# Designing a nanobody against a Penicillium Ndc10 domain-containing protein

The target was an Ndc10 domain-containing protein from Penicillium, possibly a single domain of it.

Target sequence: MQQASSIALGTTRADLAGFAMEQYLQWNQMKRTHNFFPHGTSFIPTWLLRYNIIERMGVARPPFSALIVLLNQYQDIPLVNQFIFPELMAMKNRALDLDRHALYSYCEQLISWEEEI

Starting nanobody, numbered sequentially like the target: QVQLVESGGGLVQAGGSLRLSCAASGFTYRLTFMHWYRQAPGKEREWVAAIIYSSSATHYADSVKGRFTISRDNAKNTVYLQMNSLKPEDTAVYYCNVWGWSGSSSTKDYWGQGTQVTVSA

Predicted structure:
Amino acid sequence: MQQASSIALGTTRADLAGFAMEQYLQWNQMKRTHNFFPHGTSFIPTWLLRYNIIERMGVARPPFSALIVLLNQYQDIPLVNQFIFPELMAMKNRALDLDRHALYSYCEQLISWEEEI
Amino acid sequence: QVQLVESGGGLVQAGGSLRLSCAASGFTYRLTFMHWYRQAPGKEREWVAAIIYSSSATHYADSVKGRFTISRDNAKNTVYLQMNSLKPEDTAVYYCNVWGWSGSSSTKDYWGQGTQVTVSA
């Protein structure tokens, strides 16, 4: 019973597209947990790894949109509500032009904050 | 400059195991994503597994979950793909890919030359 296995190993473009959409949906439904304290393997690293995977598959949200998805789950954190959100608001329309570089930089800031707790 | 050296490929009978290695150099360890891809003749390259080098976060394609394990050795700057219960359908050239955030405001996409895995019935 290996027929589905053989097909699922990327024998067609349609198989890849279905897999990509599944990965997008799983990423988009990720919820923050209360394990952001003392572990470097918390929500943000996993969220970012999955974003990287779907970005390479061509199905990710643009970086600014993805950043807002993440920050909405961290809006209770002073780094986010007192520094990151005000910084983004001050950028006005320039925030729409944020690239993956900016997304990774903000994620790195949040990861560093979690590691210091 | 970034250097990627894959090793560990070979010929193995179905049900067997292989461990692939990808030694990487020239990267910072802040945010480095390491992937394994594979490509069978006449097929498109497909994603297999990924790890953030600086953490334990991992993710796998459904076709390899439970059989393949990605891991890292930070002291050796090396990522591994342990492949168990191999099937003829796993036959492919396996590529190590590194996508990294260096902290210098650029991201880079690097590919190794590939290592052949052949699984015989």

Every structure here was computed, and every statement about binding was drawn from those models rather than from measurement.

## 1. I51V

Swapping I51V in CDR2 left predicted affinity essentially unchanged. Both isoleucine and valine only grazed target Leu49, so the position seemed to contribute little. Elsewhere, binder Lys43 lost contact with target Thr11, and binder Glu44 lost its salt bridge to target Arg13, at no evident cost. The starting design remained the baseline.

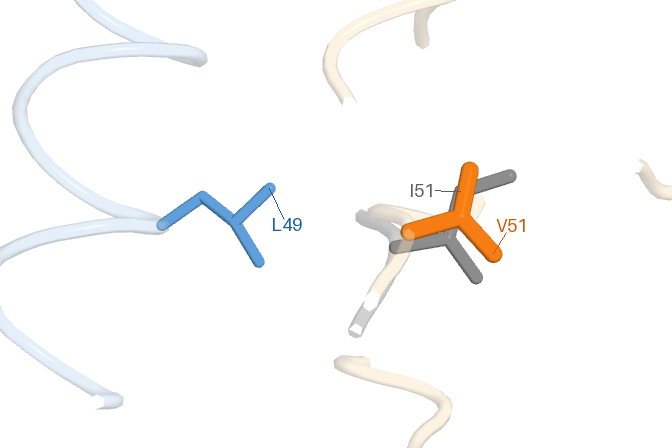
I51V beside target Leu49, with the old side chain in gray, the new one in orange and target residues in blue. These views use one predicted model apiece and draw its polar contacts as dashes; a bond that most other predictions lack is treated as absent in the text.

## 2. S55G

The calculation was indifferent to S55G in CDR2, which was not kept. Serine had brushed target Gly40 and Pro45, whereas glycine made no lasting contact. Other contacts shifted both ways: binder Tyr29 gained a hydrogen bond to target Glu108, for instance, while binder Trp99 left target Tyr104 and met Glu55.

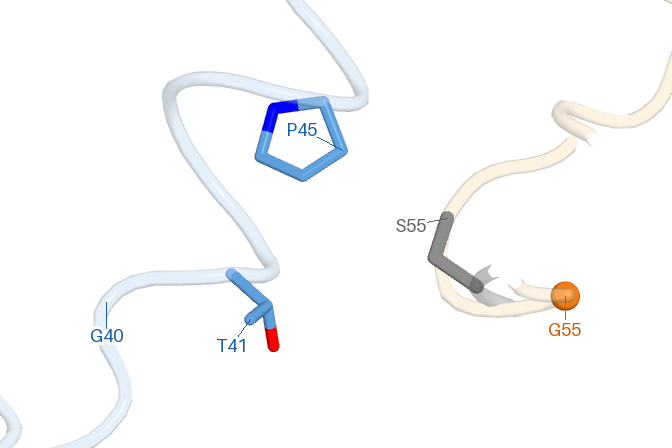
S55G with target Gly40, Thr41 and Pro45.

## 3. D109Q

With D109Q in CDR3, predicted affinity fell sharply, and the swap was dropped. Asp109 had formed a salt bridge with target Arg56, and the variant could not be placed reliably on the target. Glutamine can make hydrogen bonds but has no charge, which suggested that the charge pairing helped anchor the complex.

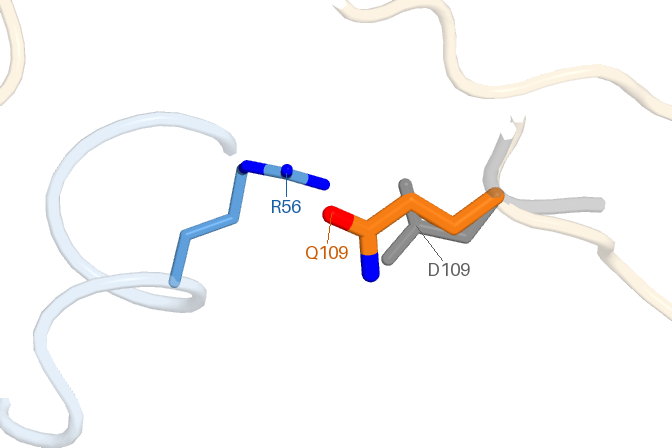
D109Q near target Arg56, with the variant superimposed on the earlier design's pose.

## 4. F33D

F33D in CDR1 was strongly disfavored by the calculation and was discarded. The phenylalanine ring had rested against target Leu48, Asn52 and Tyr104; with aspartate, no dependable binding arrangement emerged. A small, charged group was probably a poor replacement on this largely nonpolar patch, where it would have to shed water with little in return.

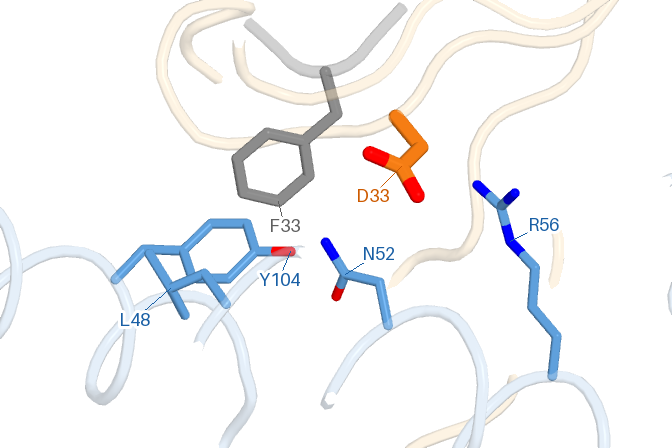
F33D with target Leu48, Asn52, Arg56 and Tyr104.

## 5. I52V

Predicted affinity rose with I52V in CDR2, and this variant became the baseline. Valine touched target Pro45 and Leu49, just as isoleucine had. A nonpolar, branched side chain one carbon smaller may have fitted more comfortably against the helix, but the contacts alone did not explain the gain.

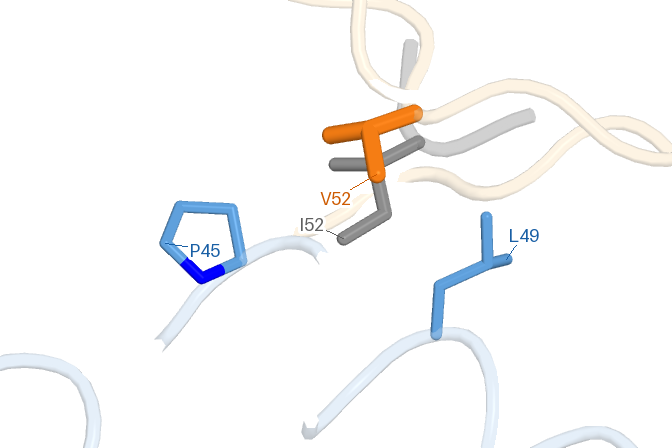
I52V against target Pro45 and Leu49.

## 6. D109E

The CDR3 swap D109E lowered predicted affinity and was set aside. Glutamate preserved the salt bridge to target Arg56, so charge was not the whole requirement. Its extra methylene may have made the pairing less well aligned or more costly to hold in place.

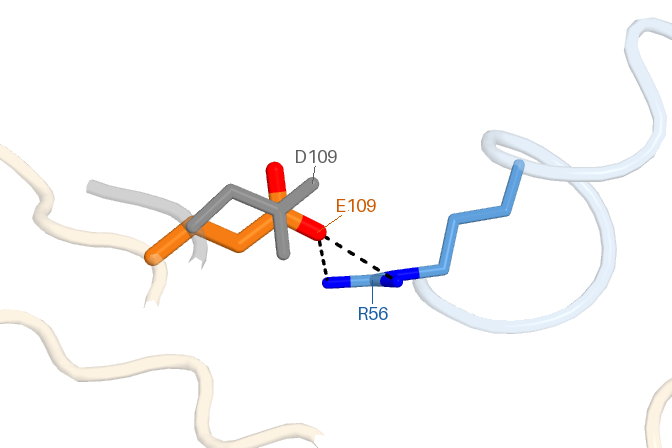
D109E facing target Arg56.

## 7. D109A

D109A brought a steep fall in predicted affinity and was rejected. Alanine removed the carboxylate that had paired with target Arg56, and the modelled placement of the binder became uncertain. Both neutral replacements had thus fared much worse than aspartate, while glutamate lost less, pointing to a need for negative charge first and suitable length second.

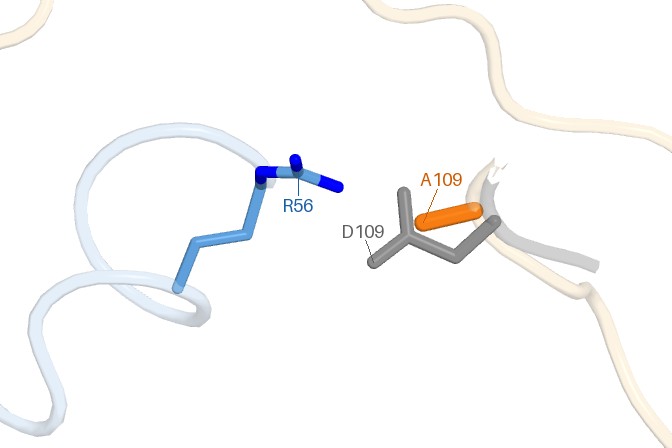
D109A near target Arg56, with the variant overlaid on the earlier design's pose.

## 8. W99N

W99N in CDR3 left predicted affinity about level, so the baseline stood. Tryptophan had lain against target Asn52 and Tyr104. Asparagine instead hydrogen-bonded to target Asn52 and Arg100 and touched Arg56. Binder Phe33 and Thr107 picked up contacts with target Tyr104 and Arg100, respectively, while a backbone hydrogen bond between binder Ser105 and target His101 disappeared. Polar contacts apparently could stand in for the large ring.

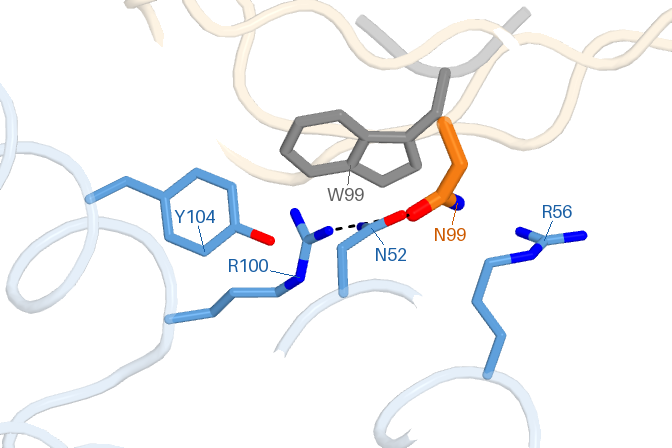
W99N among target Asn52, Arg56, Arg100 and Tyr104.

## 9. W99D

The calculation favored W99D, which joined I52V in the new baseline. In place of tryptophan's contacts with target Asn52 and Tyr104, aspartate hydrogen-bonded to Asn52 and formed salt bridges with Arg56 and Arg100. Since the similarly sized asparagine had made no difference, negative charge between the arginines was the likely benefit.

CDR1 also rearranged its contacts. Binder Arg30 exchanged its salt bridge with target Glu108 for one with Glu115 and a hydrogen bond to Ser112. Binder Leu31 left target Tyr104 and reached Ile111.

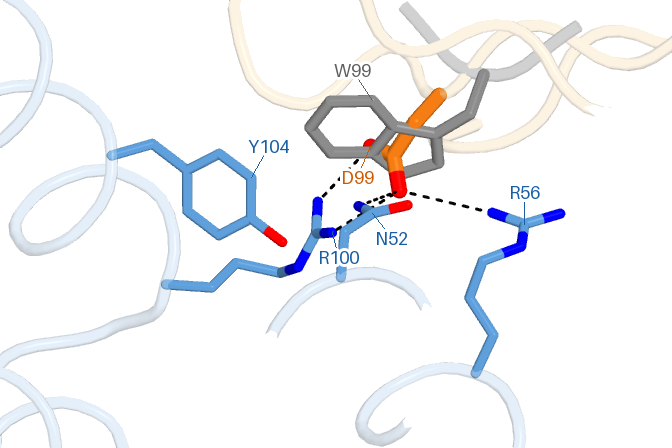
W99D among target Asn52, Arg56, Arg100 and Tyr104.

## 10. L31D

Predicted affinity fell with L31D in CDR1, and leucine was retained. It had leaned on target Glu108 and Ile111, whereas aspartate gave up that packing and put a negative charge near Glu108, probably causing repulsion. Neighboring binder Arg30 also lost its links to target Ser112 and Glu115. Binder Trp101 traded target His101 for Leu48, and binder Ser55 reached target Pro45, without making up the difference.

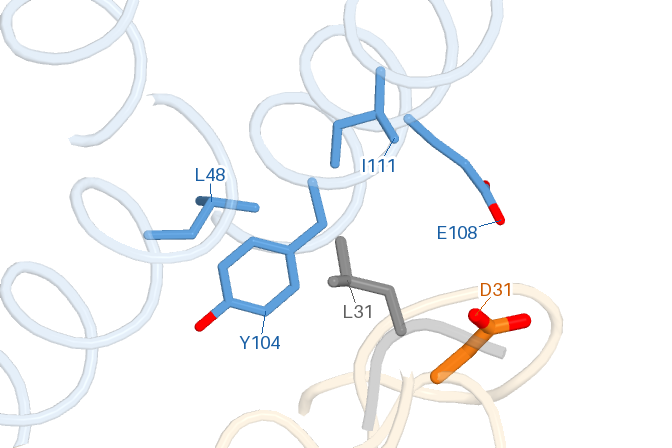
L31D with target Leu48, Tyr104, Glu108 and Ile111.

## 11. W101M

W101M in CDR3 was neither favored nor disfavored by the calculation and was not carried forward. Methionine kept tryptophan's contacts with target His101 and Tyr104 and also touched Glu108. A flexible, nonpolar chain seemed able to cover this surface about as well as an aromatic ring.

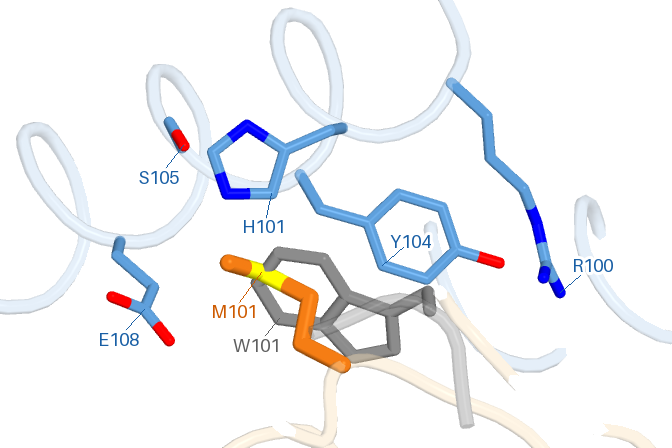
W101M with target Arg100, His101, Tyr104, Ser105 and Glu108.

## 12. S102T

Predicted affinity held steady after S102T in CDR3, leaving the baseline in place. Serine had only skimmed target His101, and threonine had no persistent partner, so the added methyl group seemed to matter little. Binder Arg30 regained a salt bridge to target Glu108, while binder Ala57 lost touch with target Pro45.

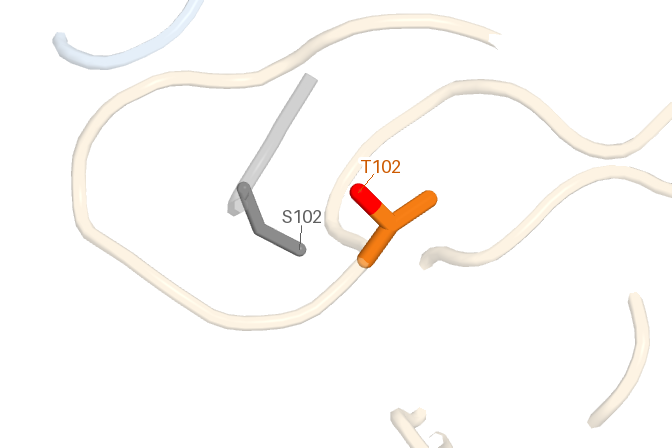
S102T, with the old binder superimposed on the new pose and no target residue near enough to draw.

## 13. I51F

I51F in CDR2 made no appreciable difference to predicted affinity and was not adopted. Like isoleucine and the earlier valine, phenylalanine made only glancing contact with target Leu49. This tolerance of size suggested a side chain lying mostly outside the interface.

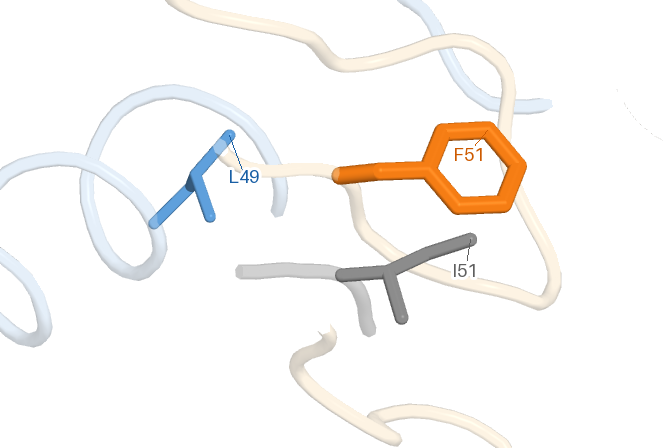
I51F beside target Leu49.

## 14. F33Y

The CDR1 swap F33Y cut predicted affinity severely and was abandoned. Tyrosine kept phenylalanine's contacts with target Leu48, Leu49 and Tyr104 but lost the one with Asn52. Binder His35 also lost its packing against target Arg56, and binder Ser56 its hydrogen bond to the backbone of target Gly40. Binder Arg30 let go of target Ser112 and engaged Glu108.

The added hydroxyl may have crowded the site or been buried without a partner. Together with F33D, this suggested that the patch suited a wholly nonpolar side chain.

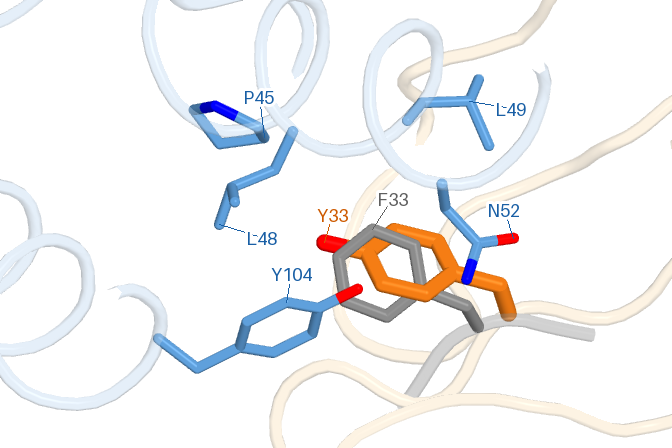
F33Y with target Pro45, Leu48, Leu49, Asn52 and Tyr104.

## 15. A50N

The calculation heavily disfavored A50N in CDR2, so alanine stayed. It had sat against target Leu49, and asparagine touched both Leu49 and Ile53. However, binder His59 lost its contact with target Ile53, and binder Leu31 slipped from target Ile111 to Tyr104. A larger, polar amide pressed against hydrophobic side chains probably cost more than the extra contact was worth.

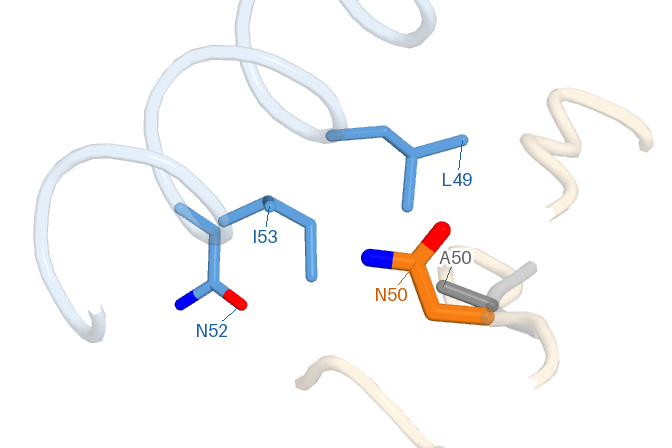
A50N with target Leu49, Asn52 and Ile53.

## 16. L31P

L31P in CDR1 reduced predicted affinity and was passed over. Proline touched target Tyr104 instead of leucine's partners, Glu108 and Ile111, and binder Arg30 again lost target Ser112 and Glu115. Aspartate had caused the same losses, so leucine's nonpolar reach may have helped seat this stretch of the loop. Proline's rigid backbone could have added to the problem.

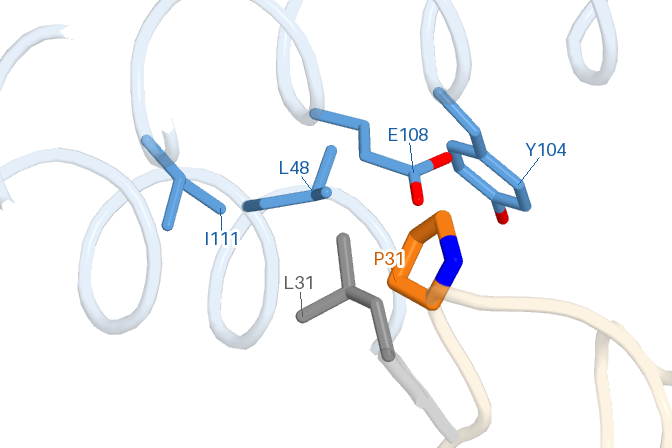
L31P with target Leu48, Tyr104, Glu108 and Ile111.

## 17. D99E

D99E in CDR3 was disfavored by the calculation, and aspartate was kept. Glutamate maintained the hydrogen bond to target Asn52 and the salt bridges to Arg56 and Arg100, but its longer chain brought the charge close to target Glu55. That repulsion plausibly offset part of the attraction. Binder Ser56 also lost its hydrogen bond to the backbone of target Gly40.

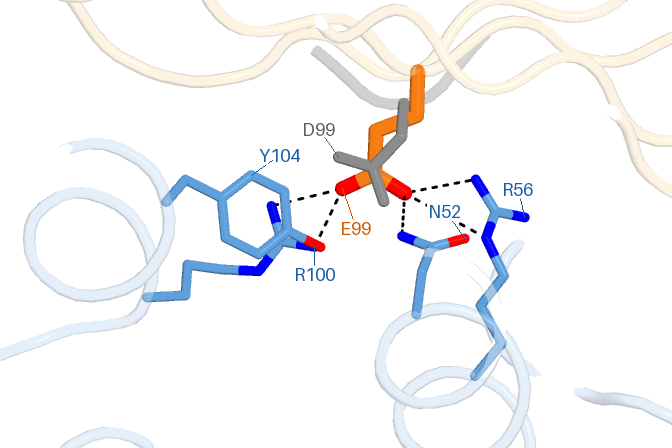
D99E among target Asn52, Arg56, Arg100 and Tyr104.

## 18. D109E

Tried on the baseline that now carried Asp99, D109E again lowered predicted affinity and was not kept. The salt bridge with target Arg56 survived, and binder Arg30 even gained one with target Glu108. The contacts gave no clear cause, but the repeated result supported a preference for the shorter acid.

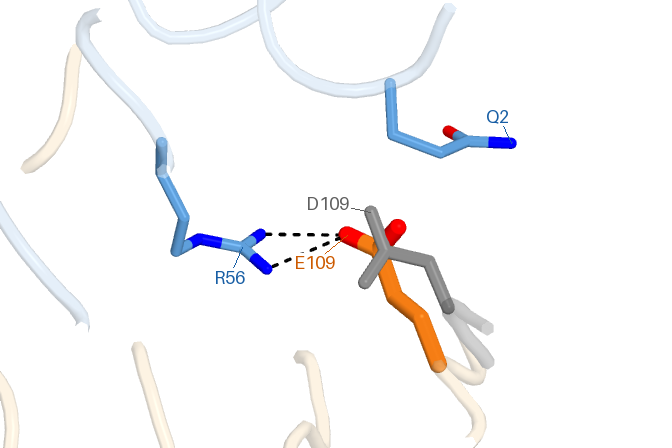
D109E with target Gln2 and Arg56.

## 19. G103S

Predicted affinity rose with G103S in CDR3, which was carried forward. Neither glycine nor serine held a consistent contact with the target. Elsewhere, binder Ser55 gained contact with target Pro45, and binder Ser56 lost its hydrogen bond to the backbone of target Gly40. Serine may have restrained the flexible loop in a useful shape, although the contacts did not establish this.

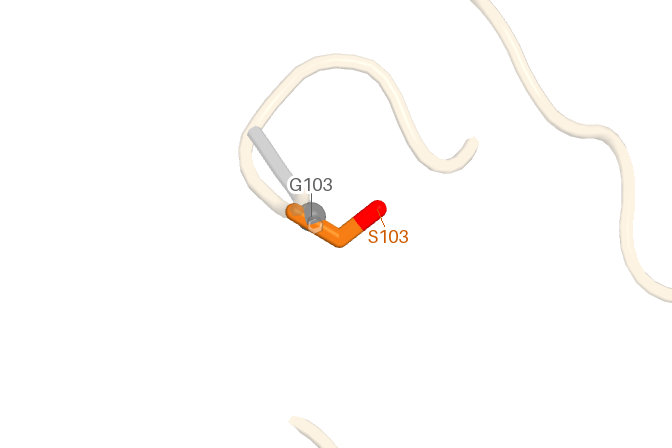
G103S, with no target residue close enough to be shown.

## The final design

The best design combined I52V, W99D and G103S. Its predicted affinity was far above that of the starting nanobody, and its interface was modelled with confidence.

Final sequence: QVQLVESGGGLVQAGGSLRLSCAASGFTYRLTFMHWYRQAPGKEREWVAAIVYSSSATHYADSVKGRFTISRDNAKNTVYLQMNSLKPEDTAVYYCNVDGWSSSSSTKDYWGQGTQVTVSA

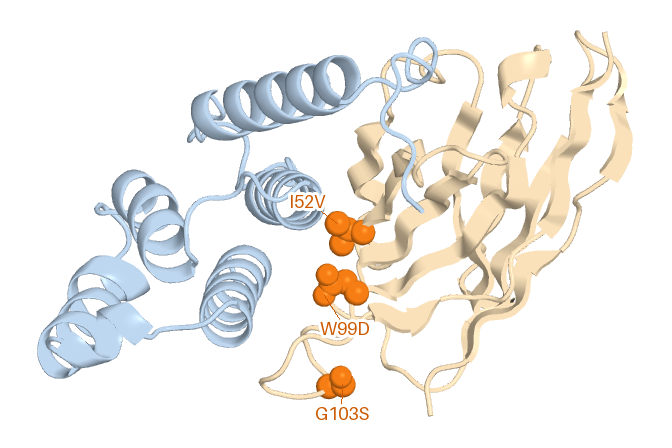
The final complex, with the target in pale blue, the binder in pale orange and the side chains that differ from the start as orange spheres.

## What the predictions favored against this target

The predictions favored short acids facing the basic patch on the target's helices. Binder Asp109 paired with target Arg56, and binder Asp99 bridged Arg56 and Arg100 while hydrogen-bonding to Asn52. Glutamate was disfavored at both positions, and losing the charge at 109 was especially costly. Binder His35, Tyr37 and Asn97, which were never varied, also hydrogen-bonded to target Arg56.

Beside this patch, the calculation preferred closely fitting nonpolar side chains: binder Phe33 against target Leu48, Leu49 and Tyr104, a small Ala50 by target Leu49 and Ile53, and Val52 against target Leu49. Binder Leu31 suited the surface at target Glu108 and Ile111, with neighboring Arg30 pairing with target Glu108 and Glu115. Binder position 101 accepted tryptophan or methionine over target His101 and Tyr104. Binder Trp47 and His59, also untested, covered target Ile53 and its surroundings.

The swaps to avoid, by these predictions, were polar groups at binder positions 33 and 50, proline at 31, and acids that approached target Glu55 or Glu108. Binder positions 51, 55 and 102 tolerated the changes tried, while serine was favored over glycine at 103 despite having no lasting contact with the target.